# Mutating a helical minibinder against an Immunity protein 63 domain

The starting design is an 89-residue minibinder that lays its first and third helices against an Immunity protein 63 domain-containing protein from Bacteroidota. The structures and binding effects described here may be plausible, but all are predictions and none is a measurement.

Target sequence: MSQDLLLRGDYDPIFEPYPIKVPDIQSGDTYYFSTESGLHYQVRFGKKRDNYLGNIINFSVLNEEFEDEYSETNRGEIFRIISTIIEIIRIYHEHHVHSDTYEFTGEFKETRDTQTASIRSRLYYRYAIRYLNEGWEPLLEGNKVIIRKLKS

Starting binder: MSPNELMAKAAYLDVALLNMTFDNPGTPEEIERKYREHSRDLEGEAMKLVYEALLDYADEVKDPEIREVLLRLAREMLERIAREAERRR

The predicted pose of the binder on its target:
Amino acid sequence: MSQDLLLRGDYDPIFEPYPIKVPDIQSGDTYYFSTESGLHYQVRFGKKRDNYLGNIINFSVLNEEFEDEYSETNRGEIFRIISTIIEIIRIYHEHHVHSDTYEFTGEFKETRDTQTASIRSRLYYRYAIRYLNEGWEPLLEGNKVIIRKLKS
Amino acid sequence: MSPNELMAKAAYLDVALLNMTFDNPGTPEEIERKYREHSRDLEGEAMKLVYEALLDYADEVKDPEIREVLLRLAREMLERIAREAERRR
């Protein structure tokens, strides 16, 4: 019951999420949202090869013409983007309650250097861990953020 | 101030520091002023969030003068965190 919740019961996003396009099927794995600046995000969940209860989360920006999605004019949007991603994970978990792991990196494209991706992963880590239910532990391993369910 | 309001203030400062460190660099003095303006009323977890941000950005920034101010401000925030912990003993 409550032990399956990903987020704390008093969860209240710091910044209002963007409207989310959820999958047509509740068990679906692909979500979309758009920012005020016109970036179109796709958030897709995949299963880990060695753990079908584990999920890898892939963030993609579908607009090919942007080169500074994280670097300049979008800084006010980054927190709304983070809040939106947190909300997407919450929604996904409601329909995949047996999931025990969620993994992602701050890297979207290979055009960003490793140093910049590390900053984004640390940013996601700082804000995501504030909202996790006590039954989940956050880990930061290099450029990878891991959210793992604790054994009871 | 509510926990969410404190976290929102810390988040605004975090983004401001990120911007002034990497995207649109400020002078050390401008960075310090922004920090002091927005960190004054922080407490608890909000202070820890800002402390972590200062360290992360200092670790990655290439400009040594900006790194130095971020590290100095991180030390000051750590001292505030420590004093808060002692008062709770």

On binder helix 1, Met7, Ala11, Tyr12 and Val15 cover a hydrophobic patch that includes target Ile14, Phe15, Phe79 and Tyr127. Binder Asp14 forms a salt bridge with target Arg126 and a hydrogen bond to target Tyr127. On helix 3, Leu49 rests against that same tyrosine, while Asp56, Asp59 and Glu60 pair with target Arg122.

## Ala11Lys

Ala11Lys scores far below the starting design. The small helix 1 alanine sits among target Phe15, Phe79 and Tyr127, and with lysine there the binder cannot be placed reliably. A long, charged side chain probably finds neither room nor enough water between those rings.

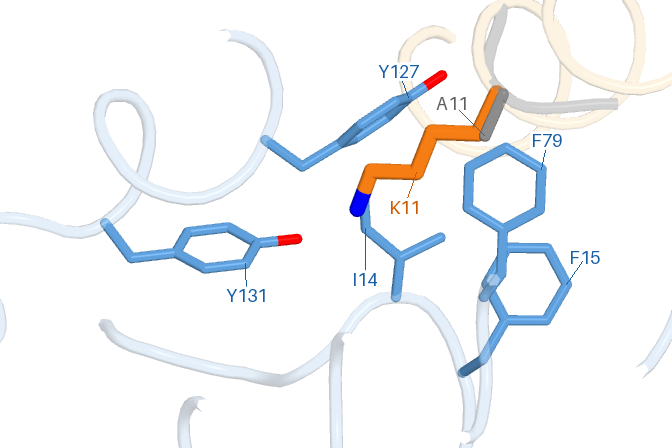
Ala11Lys laid onto the earlier pose near target Phe15, Phe79 and Tyr127, with the old side chain gray, the new one orange and target residues blue. Throughout, dashed lines are the polar contacts of just the one model drawn; a bond that most other predictions lack is treated as absent in the text.

## Leu18Phe

With Leu18Phe, predicted affinity rises, making this the best design so far. Leucine at this helix 1 position touches target Ile119, whereas phenylalanine lies against target Ile78 and Phe79. The larger ring seems to cover this hydrophobic surface better, although nearby contacts also rearrange. Phe18 is carried forward.

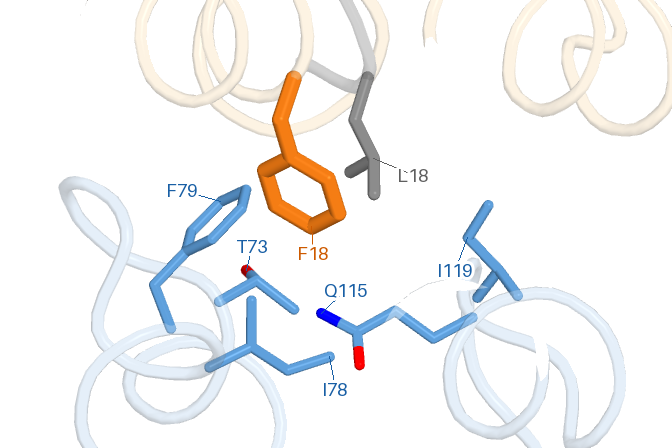
Leu18Phe with target Ile78, Phe79 and Ile119.

## Asp14Glu

Asp14Glu makes predicted binding much weaker than in the Leu18Phe design. Glutamate keeps the salt bridge to target Arg126 and the contact with target Phe79, but loses both the hydrogen bond and the packing with target Tyr127. Binder Tyr57 also loses its hydrogen bond to target Arg126. The charge is unchanged, so one extra methylene is apparently enough to upset this polar network.

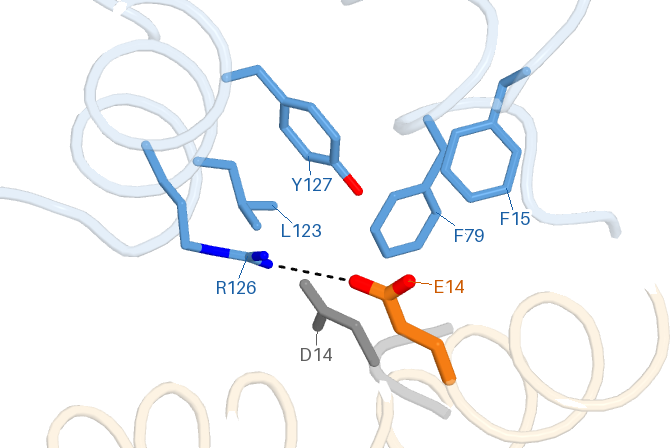
Asp14Glu among target Phe79, Arg126 and Tyr127.

## Ala11Gly

Predicted affinity falls with Ala11Gly. In the best design so far, the alanine touches target Ile14, Phe15 and Tyr127. Glycine offers only a backbone hydrogen bond to that tyrosine, and the binder shifts. Removing the methyl group probably costs useful packing, and glycine may also make helix 1 less stable.

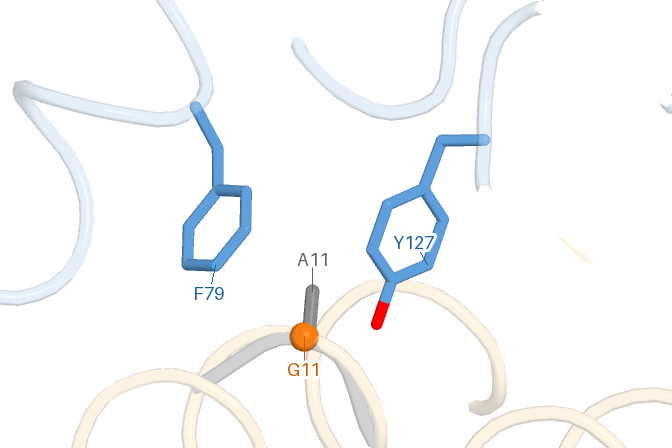
Ala11Gly near target Phe79 and Tyr127, with the old binder laid onto the new pose.

## Leu49Ser

The Leu49Ser design scores far below the best so far. Leucine on helix 3 leans on target Arg126 and Tyr127, while the serine variant has no dependable docked arrangement. A short, polar side chain is probably a poor substitute against an aromatic ring and the hydrocarbon stem of an arginine.

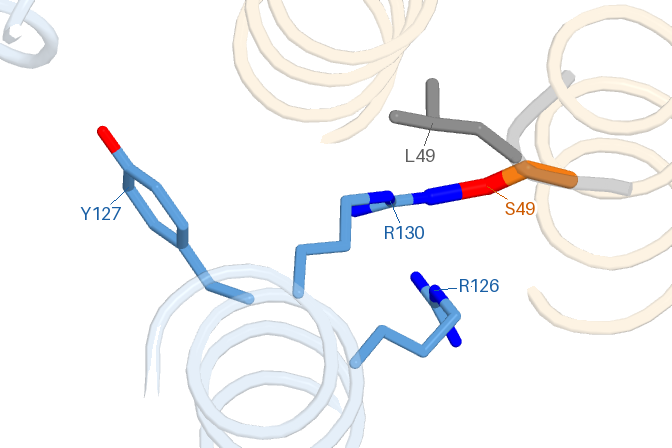
Leu49Ser beside target Arg126, Tyr127 and Arg130.

## Asp14Tyr

Asp14Tyr brings a steep fall in predicted affinity. The aspartate links target Arg126 and Tyr127, and after the swap the binder's position is uncertain. Tyrosine can make hydrogen bonds, but it cannot replace the salt bridge, and its ring may be too bulky here.

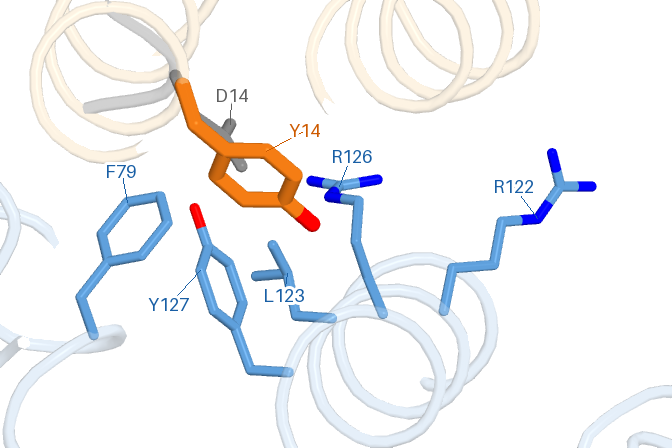
Asp14Tyr laid onto the earlier pose, with target Phe79, Arg126 and Tyr127.

## Leu49Asp + Glu52Ala

Predicted binding is weaker with Leu49Asp + Glu52Ala. Binder position 49 trades its packing against target Arg126 and Tyr127 for a salt bridge with target Arg130, while position 52 only grazes target Arg126 in either form. The binder shifts, and its Asp14 loses the hydrogen bond to target Tyr127. The new charge pair apparently does not repay these losses, though the effects of the two mutations cannot be separated.

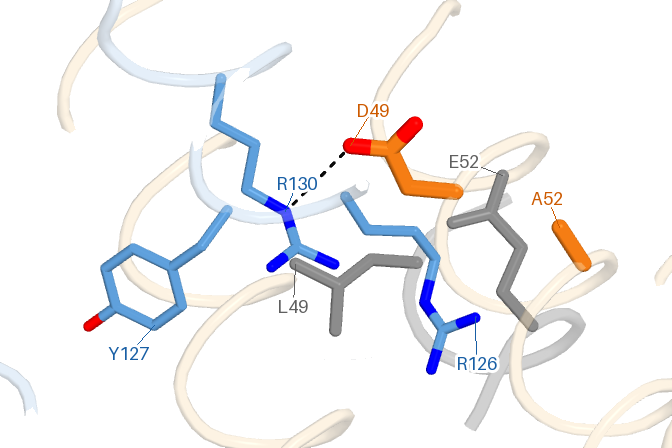
Leu49Asp + Glu52Ala with target Arg126, Tyr127 and Arg130.

## Asn4Arg + Met7Phe

Asn4Arg + Met7Phe scores above the Leu18Phe design, and both mutations are kept. Near the start of helix 1, Asn4 has no lasting contact by this stage, whereas arginine forms a salt bridge with target Asp12 and touches target Ile14. Binder Met7 reaches only target Arg130, and phenylalanine adds target Ile14, Tyr127 and Tyr131. The gain could come from the charge pair, the broader aromatic packing or both.

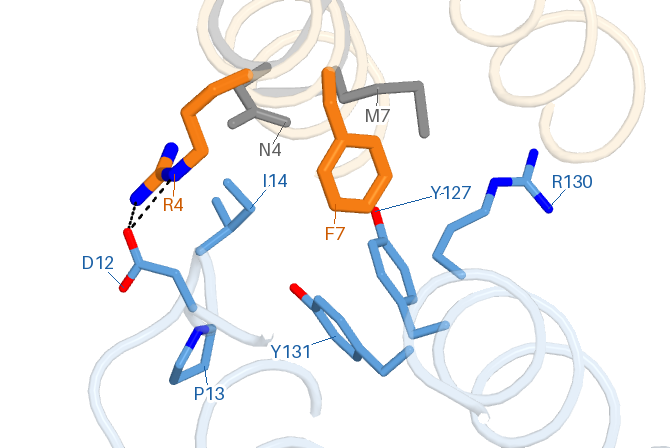
Asn4Arg + Met7Phe with target Asp12, Ile14, Tyr127, Arg130 and Tyr131.

## Leu49Tyr + Tyr57Lys

With Leu49Tyr + Tyr57Lys, predicted affinity falls far below that of the new best design. Beforehand, binder Leu49 touches target Arg126, Tyr127 and Arg130, and binder Tyr57 covers target Ile119 and Leu123 while hydrogen bonding to target Arg126. The variant yields no trustworthy pose. Crowding at 49 and loss of the ring at 57 are both plausible causes.

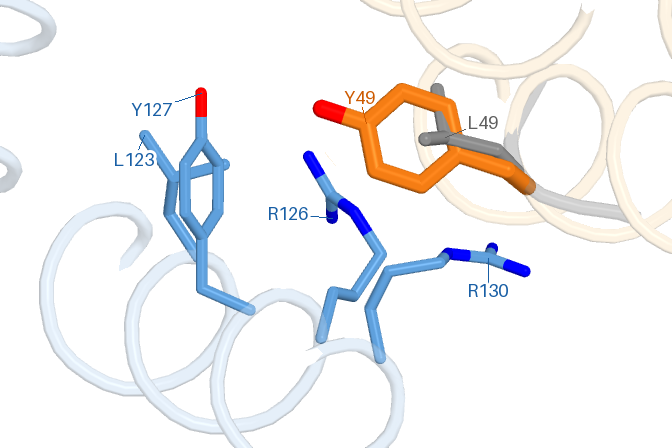
Leu49Tyr near target Leu123, Arg126, Tyr127 and Arg130.

## Lys34Arg

Lys34Arg leaves predicted binding about the same and is not kept. The position lies on helix 2, where neither side chain makes a consistent contact with the target. A few contacts change elsewhere, but little effect is expected from a swap that preserves charge outside the interface.

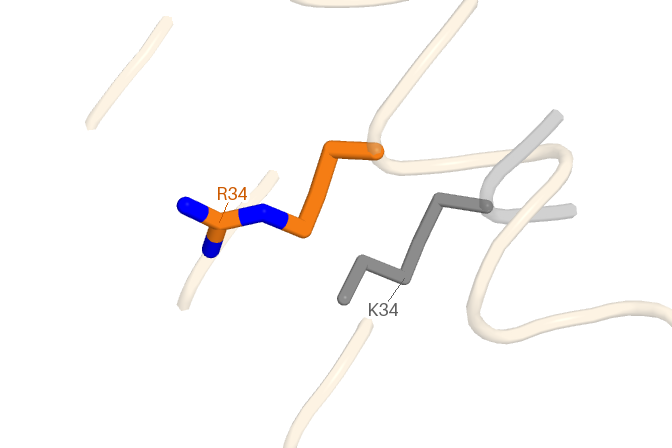
Lys34Arg, with no target residue close enough to draw.

## Leu49Ser + Ala53Phe

Leu49Ser + Ala53Phe scores far below the best design so far. Serine gives up the leucine's contacts with target Arg126, Tyr127 and Arg130. One turn along helix 3, the new phenylalanine only brushes target Arg126, as the alanine does. Since Leu49Ser alone is also very costly, the likely reading is that the ring fails to replace the missing packing.

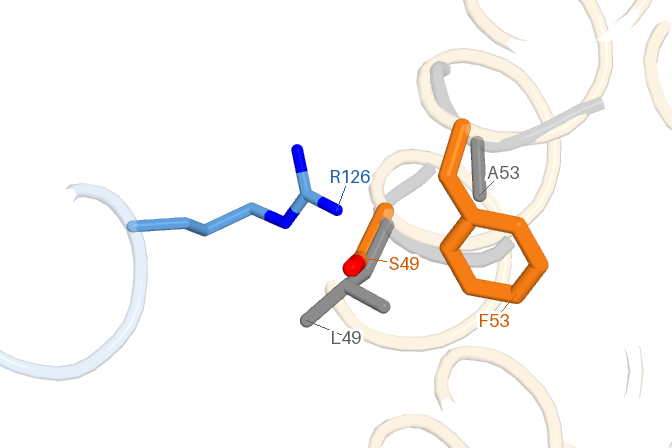
Leu49Ser + Ala53Phe beside target Arg126, with the old binder laid onto the new pose.

## Asn19Leu

Predicted binding is much weaker with Asn19Leu. The helix 1 asparagine hardly reaches target Arg75 and Gly76, while leucine settles against that arginine. Elsewhere, binder Asp14, Val15 and Phe18 lose contact with target Phe79, Phe15 and Ile78, respectively, and new contacts form with target Ile119 and Gln115. Helix 1 may be seated less well, but these exchanges do not clearly explain so large a drop.

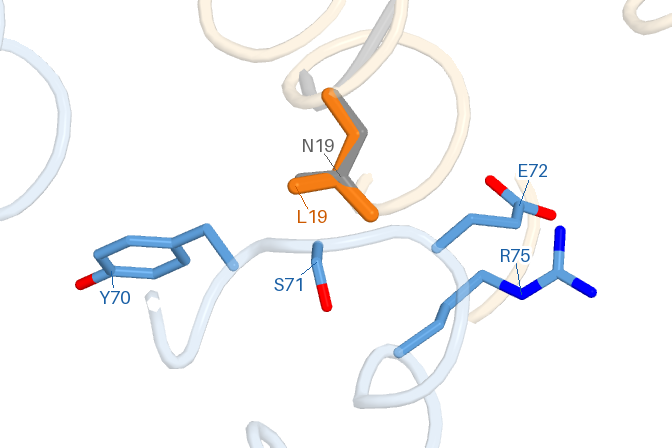
Asn19Leu near target Tyr70, Ser71, Glu72 and Arg75, with the old binder laid onto the new pose.

## Ala11Val + Leu49Met

Predicted affinity falls sharply with Ala11Val + Leu49Met. Valine touches target Ile14 and Tyr127 in place of the alanine's contact with target Phe15. Methionine retains target Arg126 but loses target Tyr127 and Arg130. The hydrogen bond from binder Asp14 to target Tyr127 also disappears. Both replacements are hydrophobic, which suggests a problem of shape at one or both positions.

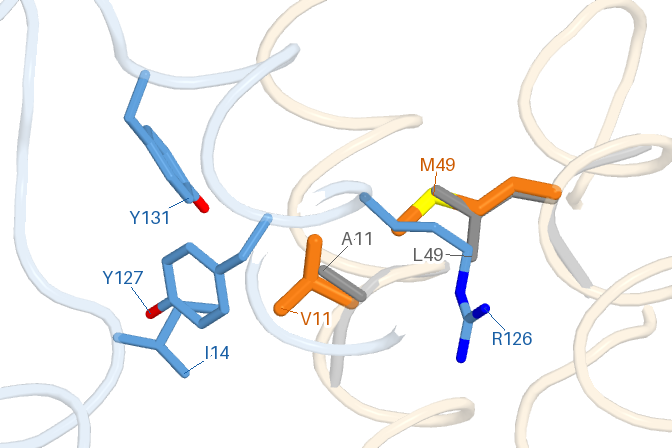
Ala11Val + Leu49Met with target Ile14, Arg126, Tyr127 and Tyr131, the old binder laid onto the new pose.

## Asp14Leu

Asp14Leu scores far below the best design so far. No reliable complex emerges, so there are no new contacts to compare. Leucine branches much as aspartate does, but can form neither the salt bridge to target Arg126 nor the hydrogen bond to target Tyr127. Taken with the glutamate and tyrosine variants, this suggests that the site needs both a negative charge and a short reach.

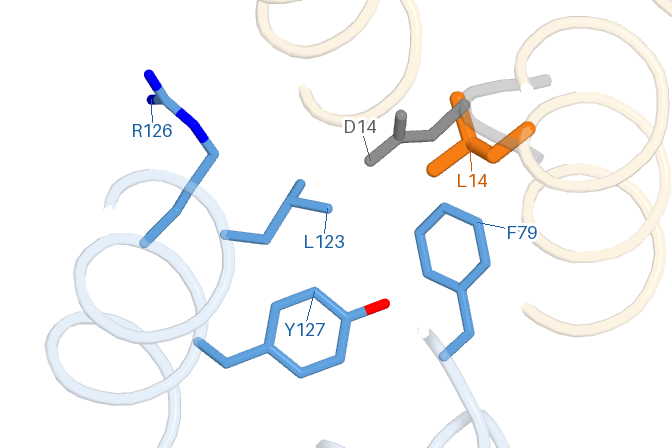
Asp14Leu among target Phe79, Leu123, Arg126 and Tyr127.

## Val15Glu

Val15Glu gives stronger predicted binding and becomes the best design so far. Like valine, glutamate lies against target Phe15 and Phe79, presumably through its methylene groups, and it forms no salt bridge. Nearby on helix 1, Ala8 gains contact with target Ile14, and Tyr12 with target Ile14 and Phe15. Those same contacts appear with Lys34Arg without benefit, however, so the cause of the gain is unclear.

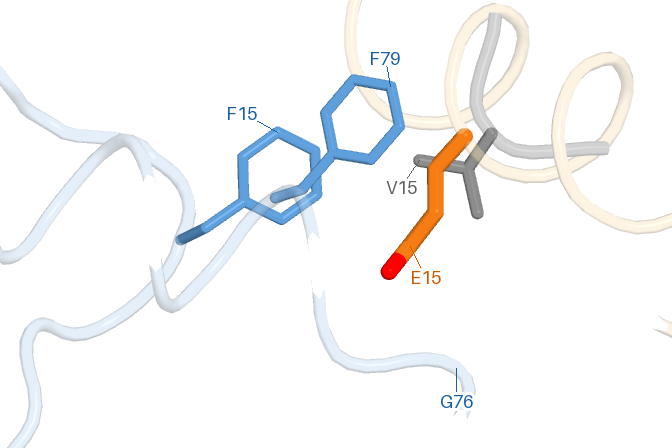
Val15Glu beside target Phe15, Gly76 and Phe79.

## Arg4Trp + Glu15Arg

Arg4Trp + Glu15Arg scores above the Val15Glu design, and both mutations are kept. Tryptophan gives up the salt bridge to target Asp12 but rests against that residue and target Ile14. Arginine at binder position 15 preserves the contacts with target Phe15 and Phe79 despite the reversed charge, and binder Glu45 gains a salt bridge with target Arg130. The broad indole ring may help, but neither mutation is tested alone.

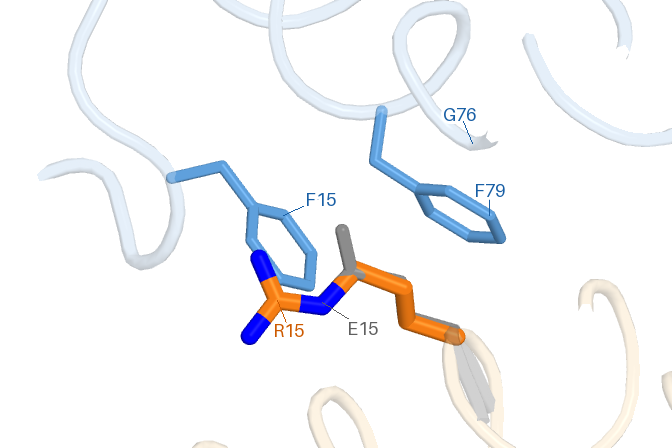
Glu15Arg beside target Phe15, Gly76 and Phe79.

## The final design and what the target wants

The best design overall carries Asn4Trp + Met7Phe + Val15Arg + Leu18Phe, all on helix 1. It scores far above the starting design, and its interface is predicted with confidence.

Final binder: MSPWELFAKAAYLDRALFNMTFDNPGTPEEIERKYREHSRDLEGEAMKLVYEALLDYADEVKDPEIREVLLRLAREMLERIAREAERRR

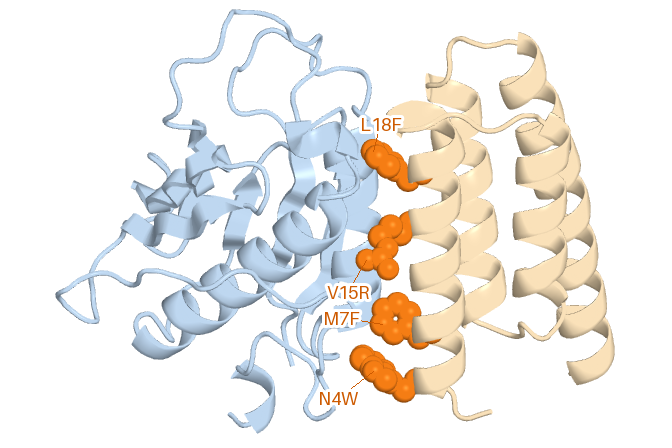
The whole final complex, with the target pale blue, the binder pale orange and side chains that differ from the start as orange spheres.

The predictions favor a binder whose first helix covers the target's hydrophobic patch with aromatic side chains. The clearest case is phenylalanine at binder position 18, against target Ile78, Phe79 and Leu123. Binder Trp4 and Phe7 extend the coverage around target Ile14, though each arrives with a second mutation. Binder position 15 accepts a long side chain of either charge, probably because its hydrocarbon portion does the packing.

At the center, the predictions favor a close fit: alanine at binder position 11, aspartate at 14 to link target Arg126 and Tyr127, and leucine at 49 against target Arg126 and Arg130. The final design also retains Tyr57 and the helix 3 acids facing target Arg122, Arg126 and Arg130, although their individual contributions are untested.

The changes to avoid, on these predictions, are enlarging or removing the side chain at binder position 11, altering the length or charge of Asp14, replacing Leu49 with a small polar residue, and putting leucine at 19.